Side chains at an antibody interface with a DUF4352 protein

The target, a DUF4352 domain-containing protein from Myxococcota, possibly one domain of it: MGFFKDLKNKVTGGAATVHVQVPSARRGQAVAVNVQATAKANGKVNAVYLLVRGTETCEVKDNDHQDAKMKDEKVRGRKISFENRITIAGAQEIKEGQTYNWEGVLELPSNVNPSFNGTMIDHEWELQAGLDMAGNDPDSGWQTFQVS

The starting antibody Fv: VH: QVQLQQSDAELVKPGASVKISCKASGYTFTFRGMHWAKQKPEQGLEWIGYIKPWDGKTKYNEKFKGKATLTADKSSSTAYMQLNSLTSEDSAVYFCKRKGYKHWGQGTTLTVSS VL: DIQMTQSPASLSVSVGETVTITCRASENIDDALAWYQQKQGKSPQLLVYAADKLADGVPSRFSGSGSGTQYSLKINSLQSEDFGSYYCQHSFTDVWTFGGGTRLEIK

Computed backbone of the complex, before any changes:
Amino acid sequence: MGFFKDLKNKVTGGAATVHVQVPSARRGQAVAVNVQATAKANGKVNAVYLLVRGTETCEVKDNDHQDAKMKDEKVRGRKISFENRITIAGAQEIKEGQTYNWEGVLELPSNVNPSFNGTMIDHEWELQAGLDMAGNDPDSGWQTFQVS
Amino acid sequence: QVQLQQSDAELVKPGASVKISCKASGYTFTFRGMHWAKQKPEQGLEWIGYIKPWDGKTKYNEKFKGKATLTADKSSSTAYMQLNSLTSEDSAVYFCKRKGYKHWGQGTTLTVSS
Amino acid sequence: DIQMTQSPASLSVSVGETVTITCRASENIDDALAWYQQKQGKSPQLLVYAADKLADGVPSRFSGSGSGTQYSLKINSLQSEDFGSYYCQHSFTDVWTFGGGTRLEIK
């Protein structure tokens, strides 16, 4: 168990595990975003970055099919309303077993839509932190956060 | 679903230039780098270089400096590779590939023939 | 540049056999190695990443192993759909190189 677990961890996720902690944000205001990574191997990080996106989704009934024998149809839409990549740290090396912390600044424009969960329309904000490395980038995955 | 749609096959004469496109969908084009590779018939894959769509910066395999020029158009989510001064040695299938391991374009066959 | 030496260049084998393909890197690539399958006229398809991680949807008869400079792809109980070409690729540096490939043919 230990050998297999150690081998799997060494070869499964690239050079680091990455976590991001994002607070709620207000449009037009700077907010700190904290990124932590634990190196699983030595490596060269070319940059530490944030990916930010807003996504608008909708679901509505299509009443054009009002035949008595037809069931409700749903029409769905999805659109990226905002996207940005932000560099928060430059080139550095990481050493196996070490934990690194970075603080980035996120400032969304005043004119984007806030987080919203309506009857037919949702607007959701997500953020991901990553390490730009030669192979796959270790990253935190997408995390939802609130924007007011 | 991530898709990389490349332009159609090209038949061109020696000395000409060609521009191959790679249109990205299913992800945010500016979030990942784009790589290009060459495969001659009955031969292996050869890395050409990459472009970072968010800032336009590139890096090239030394063998392709001066032969290939990589560009990206954020507004159309499309990466481009221009090949100059074509010779028969440039006849190959060219692939775009998003950074990471998984996602490849379908390939664009270039035939340079007199 | 890191050179990738892949062997054998070709194999002729029967359905049901077990096959091993090897790649040697000219220097340590610290498990930054992928294996691809390529059918004629198609783009490469990922089989294994990070030396030993199976890509989603890849049958468990495929396995990757190795470390440092020596890596292997193993195919247990070959199926008819496994015939084609196989390539290794390192991504340890920004300059990627591919192995020369292995053509796997029905005997």
């Amino acid at each position: 168990m230990g050998f297999f677990k150690d081998l799997k961890n060494k070869v499964t996720g690239g050079a680091a595990t990455v976590h991001v902690q994002v607070p709620s944000a207000r449009r037009g205001q700077a907010v700190a975003v904290n990124v932590q990574a634990t190196a699983k191997a030595n490596g060269k990080v070319n940059a530490v970055y944030l990916l930010v996106r807003g996504t608008e989704t909708c679901e509505v009934k299509d009443n054009d099919h009002q035949d008595a024998k037809m069931k409700d149809e749903k029409v769905r839409g999805r659109k990226i309303s905002f996207e940005n990549r932000i560099t928060i740290a430059g080139a550095q090396e990481i050493k196996e077993g070490q934990t690194y912390n970075w603080e980035g600044v996120l400032e969304l424009p005043s004119n984007v839509n806030p987080s919203f969960n309506g009857t037919m329309i949702d607007h959701e904000w997500e953020l991901q932190a990553g390490l730009d490395m030669a192979g796959n980038d270790p990253d935190s995955g997408w995390q939802t956060f609130q924007v007011s | 679903q991530v898709q990389l749609q490349q332009s159609d096959a090209e038949l061109v004469k020696p000395g000409a230039s060609v521009k191959i496109s790679c249109k990205a969908s299913g992800y945010t084009f500016t979030f990942r780098g784009m790589h290009w590779a060459k495969q001659k018939p009955e031969q292996g894959l050869e890395w050409i270089g990459y472009i970072k769509p968010w800032d336009g910066k590139t890096k090239y395999n030394e063998k392709f400096k001066g032969k290939a020029t990589l560009t990206a158009d954020k507004s159309s989510s499309t990466a481009y590779m221009q090949l100059n001064s074509l010779t028969s040695e440039d006849s190959a299938v060219y692939f775009c590939k998003r950074k990471g391991y998984k996602h490849w374009g379908q390939g664009t066959t270039l035939t340079v023939s007199s | 540049d890191i050179q990738m030496t892949q062997s054998p260049a070709s194999l002729s084998v029967s359905v049901g056999e077990t096959v091993t393909i090897t790649c040697r890197a000219s220097e340590n690539i610290d498990d930054a190695l992928a294996w691809y399958q390529q059918k004629q006229g198609k783009s490469p398809q990922l089989l294994v990443y990070a030396a030993d991680k199976l890509a989603d949807g890849v049958p468990s008869r495929f396995s990757g192993s190795g470390s440092g400079t020596q890596y292997s792809l193993k195919i247990n109980s070959l199926q008819s759909e496994d015939f084609g070409s196989y390539y290794c690729q390192h991504s340890f540096t920004d300059v990627w190189t591919f192995g020369g490939g292995t053509r796997l043919e029905i005997k």

The site combined a strand surface, including target Leu51, Glu83 and Arg85, with an acidic stretch from Asp132 to Asp137. Heavy-chain Phe31 and Trp54 lay against the strands, while the third complementarity-determining loops, CDR-H3 and CDR-L3, met the acidic stretch. Numbering runs sequentially along each chain. All structures and outcomes here came from a prediction model, and none was measured in a laboratory.

Trial 1 combined heavy-chain p.Lys99Ile/light-chain p.Tyr49Gly, and predicted affinity fell far below that of the start. In CDR-H3, Lys99 had formed salt bridges with target Asp132 and Asp137 and a hydrogen bond to the Met133 backbone, which an isoleucine side chain cannot do. Framework Tyr49 had no stable contact. The variant could not be placed reliably, and either substitution may have been responsible.

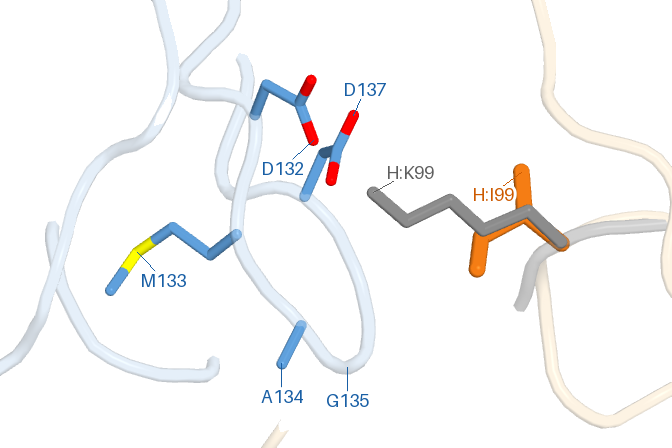
Heavy-chain p.Lys99Ile overlaid on the earlier pose near target Asp132, Met133 and Asp137, with the old side chain gray, the new orange and the target blue. Each close-up shows one of several predicted models, with close polar atoms joined by dashes; the text follows the consensus of the predictions, so the two can differ.

Trial 2, heavy-chain p.Lys99His/light-chain p.Ser91Tyr, ranked higher and became the best design so far. His99 gave up the salt bridges but hydrogen-bonded to target Asp137 and the Met133 backbone and rested against Ala134. In CDR-L3, Tyr91 traded a backbone hydrogen bond with target Gly135 for packing against Ala134 and Gly135. The pose moved, bringing light-chain Tyr49 onto target Gly13 and Gly14. Closer packing may have helped, though the credit was shared.

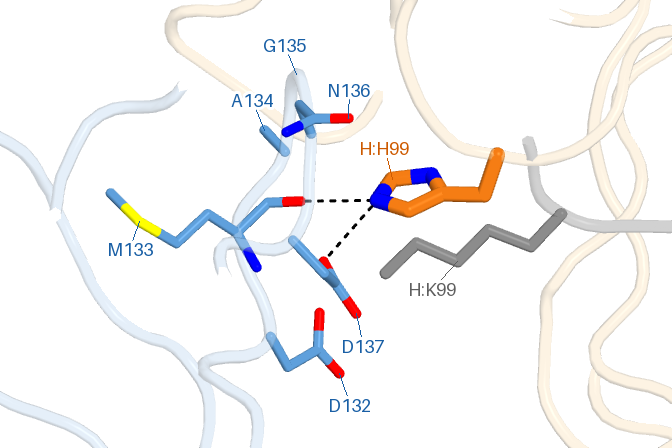
Heavy-chain p.Lys99His beside target Met133, Ala134 and Asp137.

With heavy-chain p.His99Lys/light-chain p.Asp56Tyr in trial 3, computed binding went down. Lys99 regained its salt bridges, while position 56 in CDR-L2 exchanged a hydrogen bond to target Thr12 for packing against Leu7 and Lys10. Restoring the charge pairs was not enough in this combination.

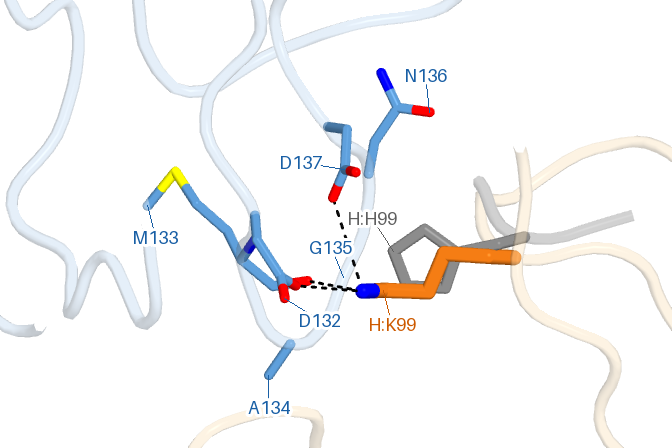
Heavy-chain p.His99Lys beside target Asp132 and Asp137.

In trial 4, heavy-chain p.Gly100Tyr was strongly disfavored by the calculation. The glycine had only grazed target Gly135 and Asn136, and tyrosine left the complex without a dependable pose. A broad, rigid ring probably fitted this space poorly.

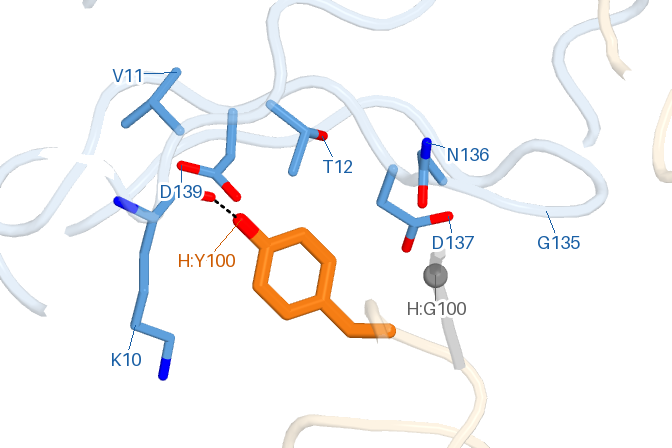
Heavy-chain p.Gly100Tyr near target Gly135, Asn136 and Asp137.

Light-chain p.Tyr91Ile, in trial 5, ranked far lower. Isoleucine still touched target Gly135 but lost Ala134, and heavy-chain Tyr101 lost its contact with Gly135. Unlike serine or tyrosine, isoleucine branches right beside the backbone, which may have been awkward against this loop.

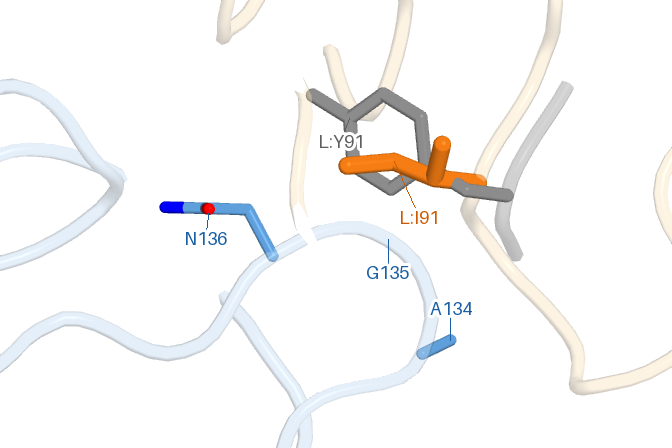
Light-chain p.Tyr91Ile beside target Ala134 and Gly135.

Trial 6 paired heavy-chain p.Arg32Lys/p.Tyr101Gly, and predicted affinity fell steeply. Although near the like-charged target Arg85, Arg32 in CDR-H1 had hydrogen-bonded to Gln128 and formed a salt bridge with Asp139. Tyr101 had covered target Gly135 and Asn136. Lysine lacks arginine's spread of hydrogen-bond donors and glycine offers no side chain, so either might explain why no reliable pose emerged.

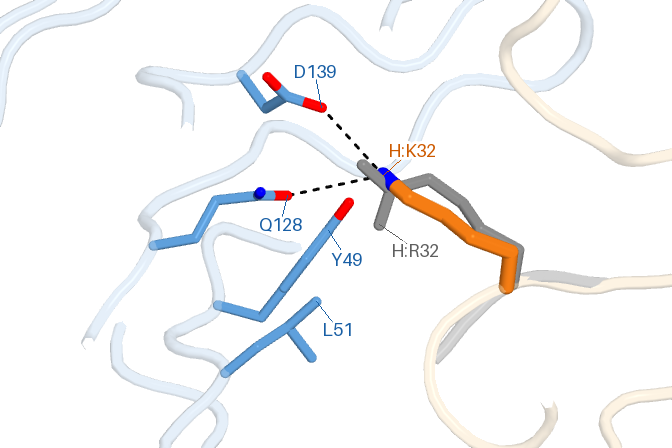
Heavy-chain p.Arg32Lys near target Gln128 and Asp139.

For light-chain p.Trp96Arg in trial 7, computed binding went down sharply, and the model found no convincing placement. This CDR-L3 tryptophan had hydrogen-bonded to the target Ala134 backbone. Arginine can also donate hydrogen bonds, so the ring's shape, or its support of the neighboring antibody loops, probably mattered.

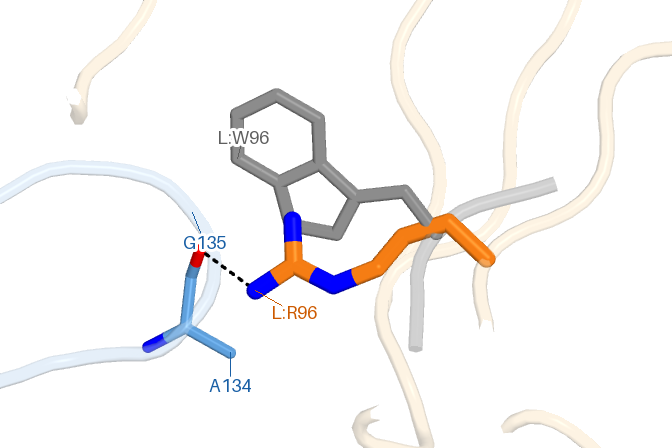
Light-chain p.Trp96Arg near target Ala134 and Gly135.

Trial 8 introduced heavy-chain p.Phe31Trp, which ranked much lower. The larger ring kept target Leu51 and Trp142 and reached Arg53, but the packing against Glu83 and the backbone hydrogen bond to Arg85 disappeared. The extra bulk may have pushed CDR-H1 off the strand.

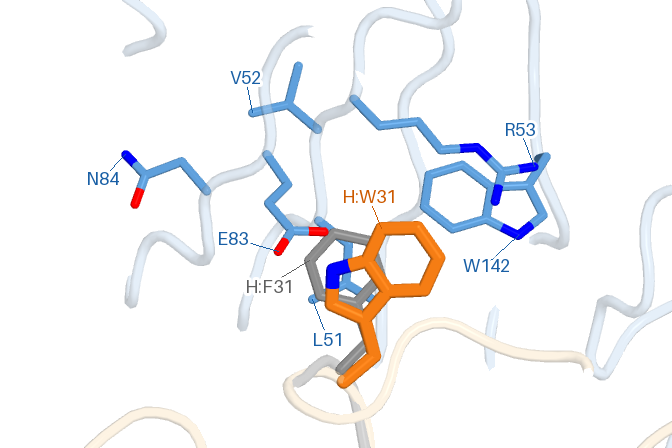
Heavy-chain p.Phe31Trp among target Leu51, Arg53, Glu83 and Trp142.

In trial 9, heavy-chain p.Gly100Gln/light-chain p.Tyr91Ser was favored by the calculation and became the best design so far. Gln100 lay against target Asn136 and Asp137 and hydrogen-bonded to Asp139 and the Asp137 backbone, plausibly because a slim, flexible amide suited this polar loop. The restored Ser91 recovered its backbone bond to target Gly135. As the pose adjusted, heavy-chain Arg32 left the vicinity of target Arg85 and gained a salt bridge with Asp137. Neither substitution was tested alone.

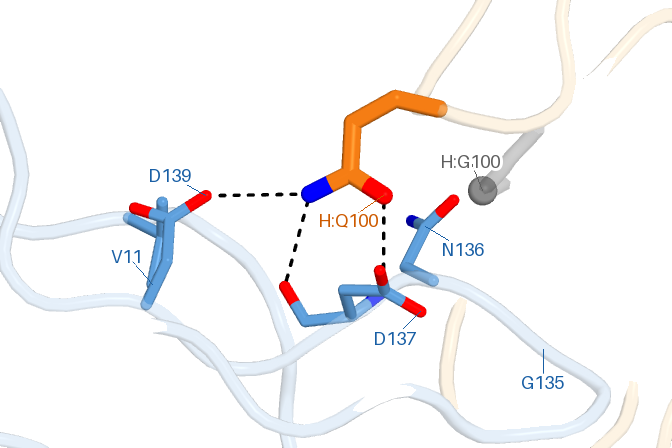
Heavy-chain p.Gly100Gln beside target Asn136, Asp137 and Asp139.

Trial 10 made light-chain p.Thr93Leu, and predicted affinity fell markedly. Both side chains only brushed target Ala134, so local contacts did not explain the result. The pose did change, separating heavy-chain Gln100 from target Asn136 and breaking a hydrogen bond between light-chain Tyr49 and the target Thr12 backbone.

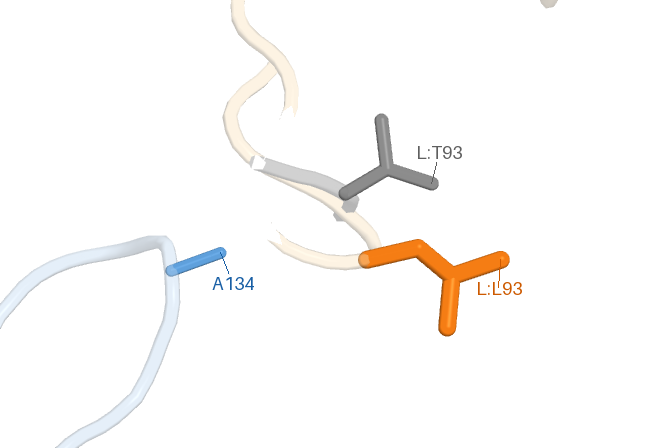
Light-chain p.Thr93Leu near target Ala134.

Heavy-chain p.Thr28Asn/p.Tyr101Arg, in trial 11, was heavily disfavored by the calculation. Thr28 had packed against and hydrogen-bonded to target Glu83, while Tyr101 had bonded through its backbone to Asn136. With both ends of the site altered and no trustworthy pose, the cause remained open.

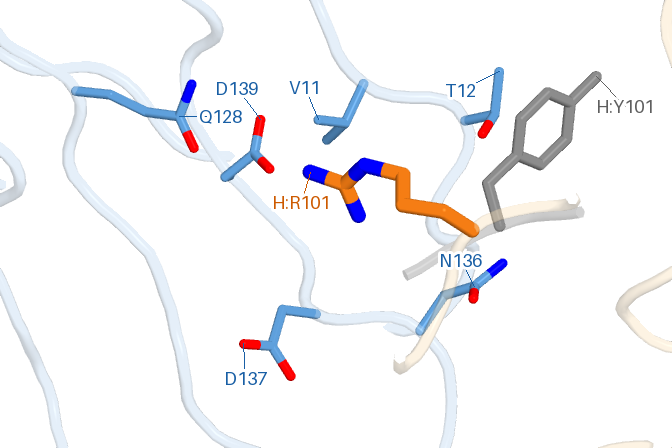
Heavy-chain p.Tyr101Arg overlaid on the earlier pose near target Thr12, Asn136 and Asp137.

With light-chain p.Lys53Glu in trial 12, computed binding went up, giving a new best design so far. This CDR-L2 lysine had no lasting contact by then, whereas glutamate formed a salt bridge with target Lys40. Light-chain Asp56 also paired with target Lys10, and heavy-chain Tyr101 reached Thr12. The charge reversal probably suited this lysine-bearing edge of the site.

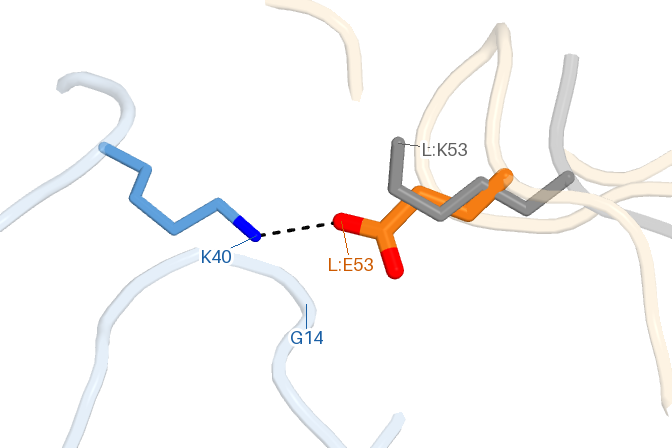
Light-chain p.Lys53Glu near target Gly14 and Lys40.

Trial 13, light-chain p.Tyr49Leu, ranked about level with the best design so far and was not kept. Packing moved from target Gly14 to Asn136, and the salt bridge from light-chain Asp56 to target Lys10 was lost. The new contact may have offset the losses.

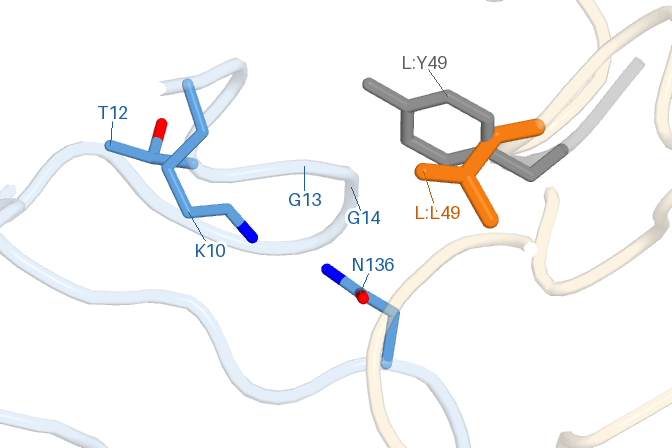
Light-chain p.Tyr49Leu near target Gly14 and Asn136.

In trial 14, heavy-chain p.Tyr101Leu/light-chain p.Asp56Val ranked lower. Leu101 kept the backbone bond to target Asn136 and packed there, but no longer reached Lys10 or Thr12. Val56 lost the aspartate's salt bridge to target Lys10, and heavy-chain Gln100 lost its bond to target Asp139. Both substitutions let go of the target's N-terminal loop, a plausible reason for the decline.

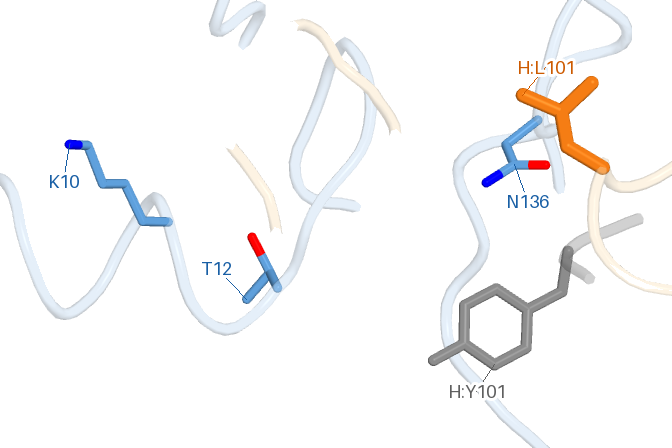
Heavy-chain p.Tyr101Leu near target Lys10, Thr12 and Asn136.

The overall best came from trial 12 and carried heavy-chain p.Lys99His/p.Gly100Gln/light-chain p.Lys53Glu. It ranked far above the start, with a confidently modelled interface.

Its sequence: VH: QVQLQQSDAELVKPGASVKISCKASGYTFTFRGMHWAKQKPEQGLEWIGYIKPWDGKTKYNEKFKGKATLTADKSSSTAYMQLNSLTSEDSAVYFCKRHQYKHWGQGTTLTVSS VL: DIQMTQSPASLSVSVGETVTITCRASENIDDALAWYQQKQGKSPQLLVYAADELADGVPSRFSGSGSGTQYSLKINSLQSEDFGSYYCQHSFTDVWTFGGGTRLEIK

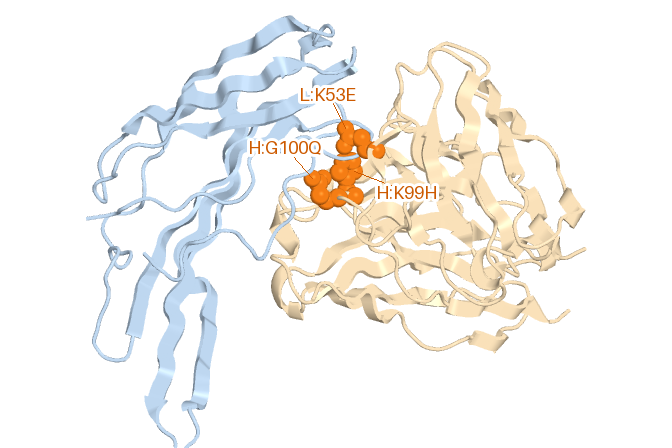
The final complex, with the target pale blue, the antibody pale orange and side chains differing from the start shown as orange spheres.

Against this target, the predictions favored phenylalanine at heavy-chain 31 on the Leu51 and Trp142 patch. For the target loop from Asp132 to Asp139, they favored hydrogen-bond donors: heavy-chain Arg32, Lys52, His99 and Gln100, with light-chain Ser91 and Trp96 bonding to its backbone. Toward target Lys40 and Lys10, they favored acids at light-chain 53 and 56, with heavy-chain Tyr101 packing nearby. Support was clearest for heavy-chain Phe31 and light-chain Glu53 and Trp96, where single substitutions isolated the effect.

The predictions argued against a larger ring at heavy-chain 31, tyrosine at heavy-chain 100, and isoleucine at 91, leucine at 93 or arginine at 96 in the light chain. Every design that replaced heavy-chain Tyr101 or light-chain Asp56 also ranked lower, though always alongside another substitution.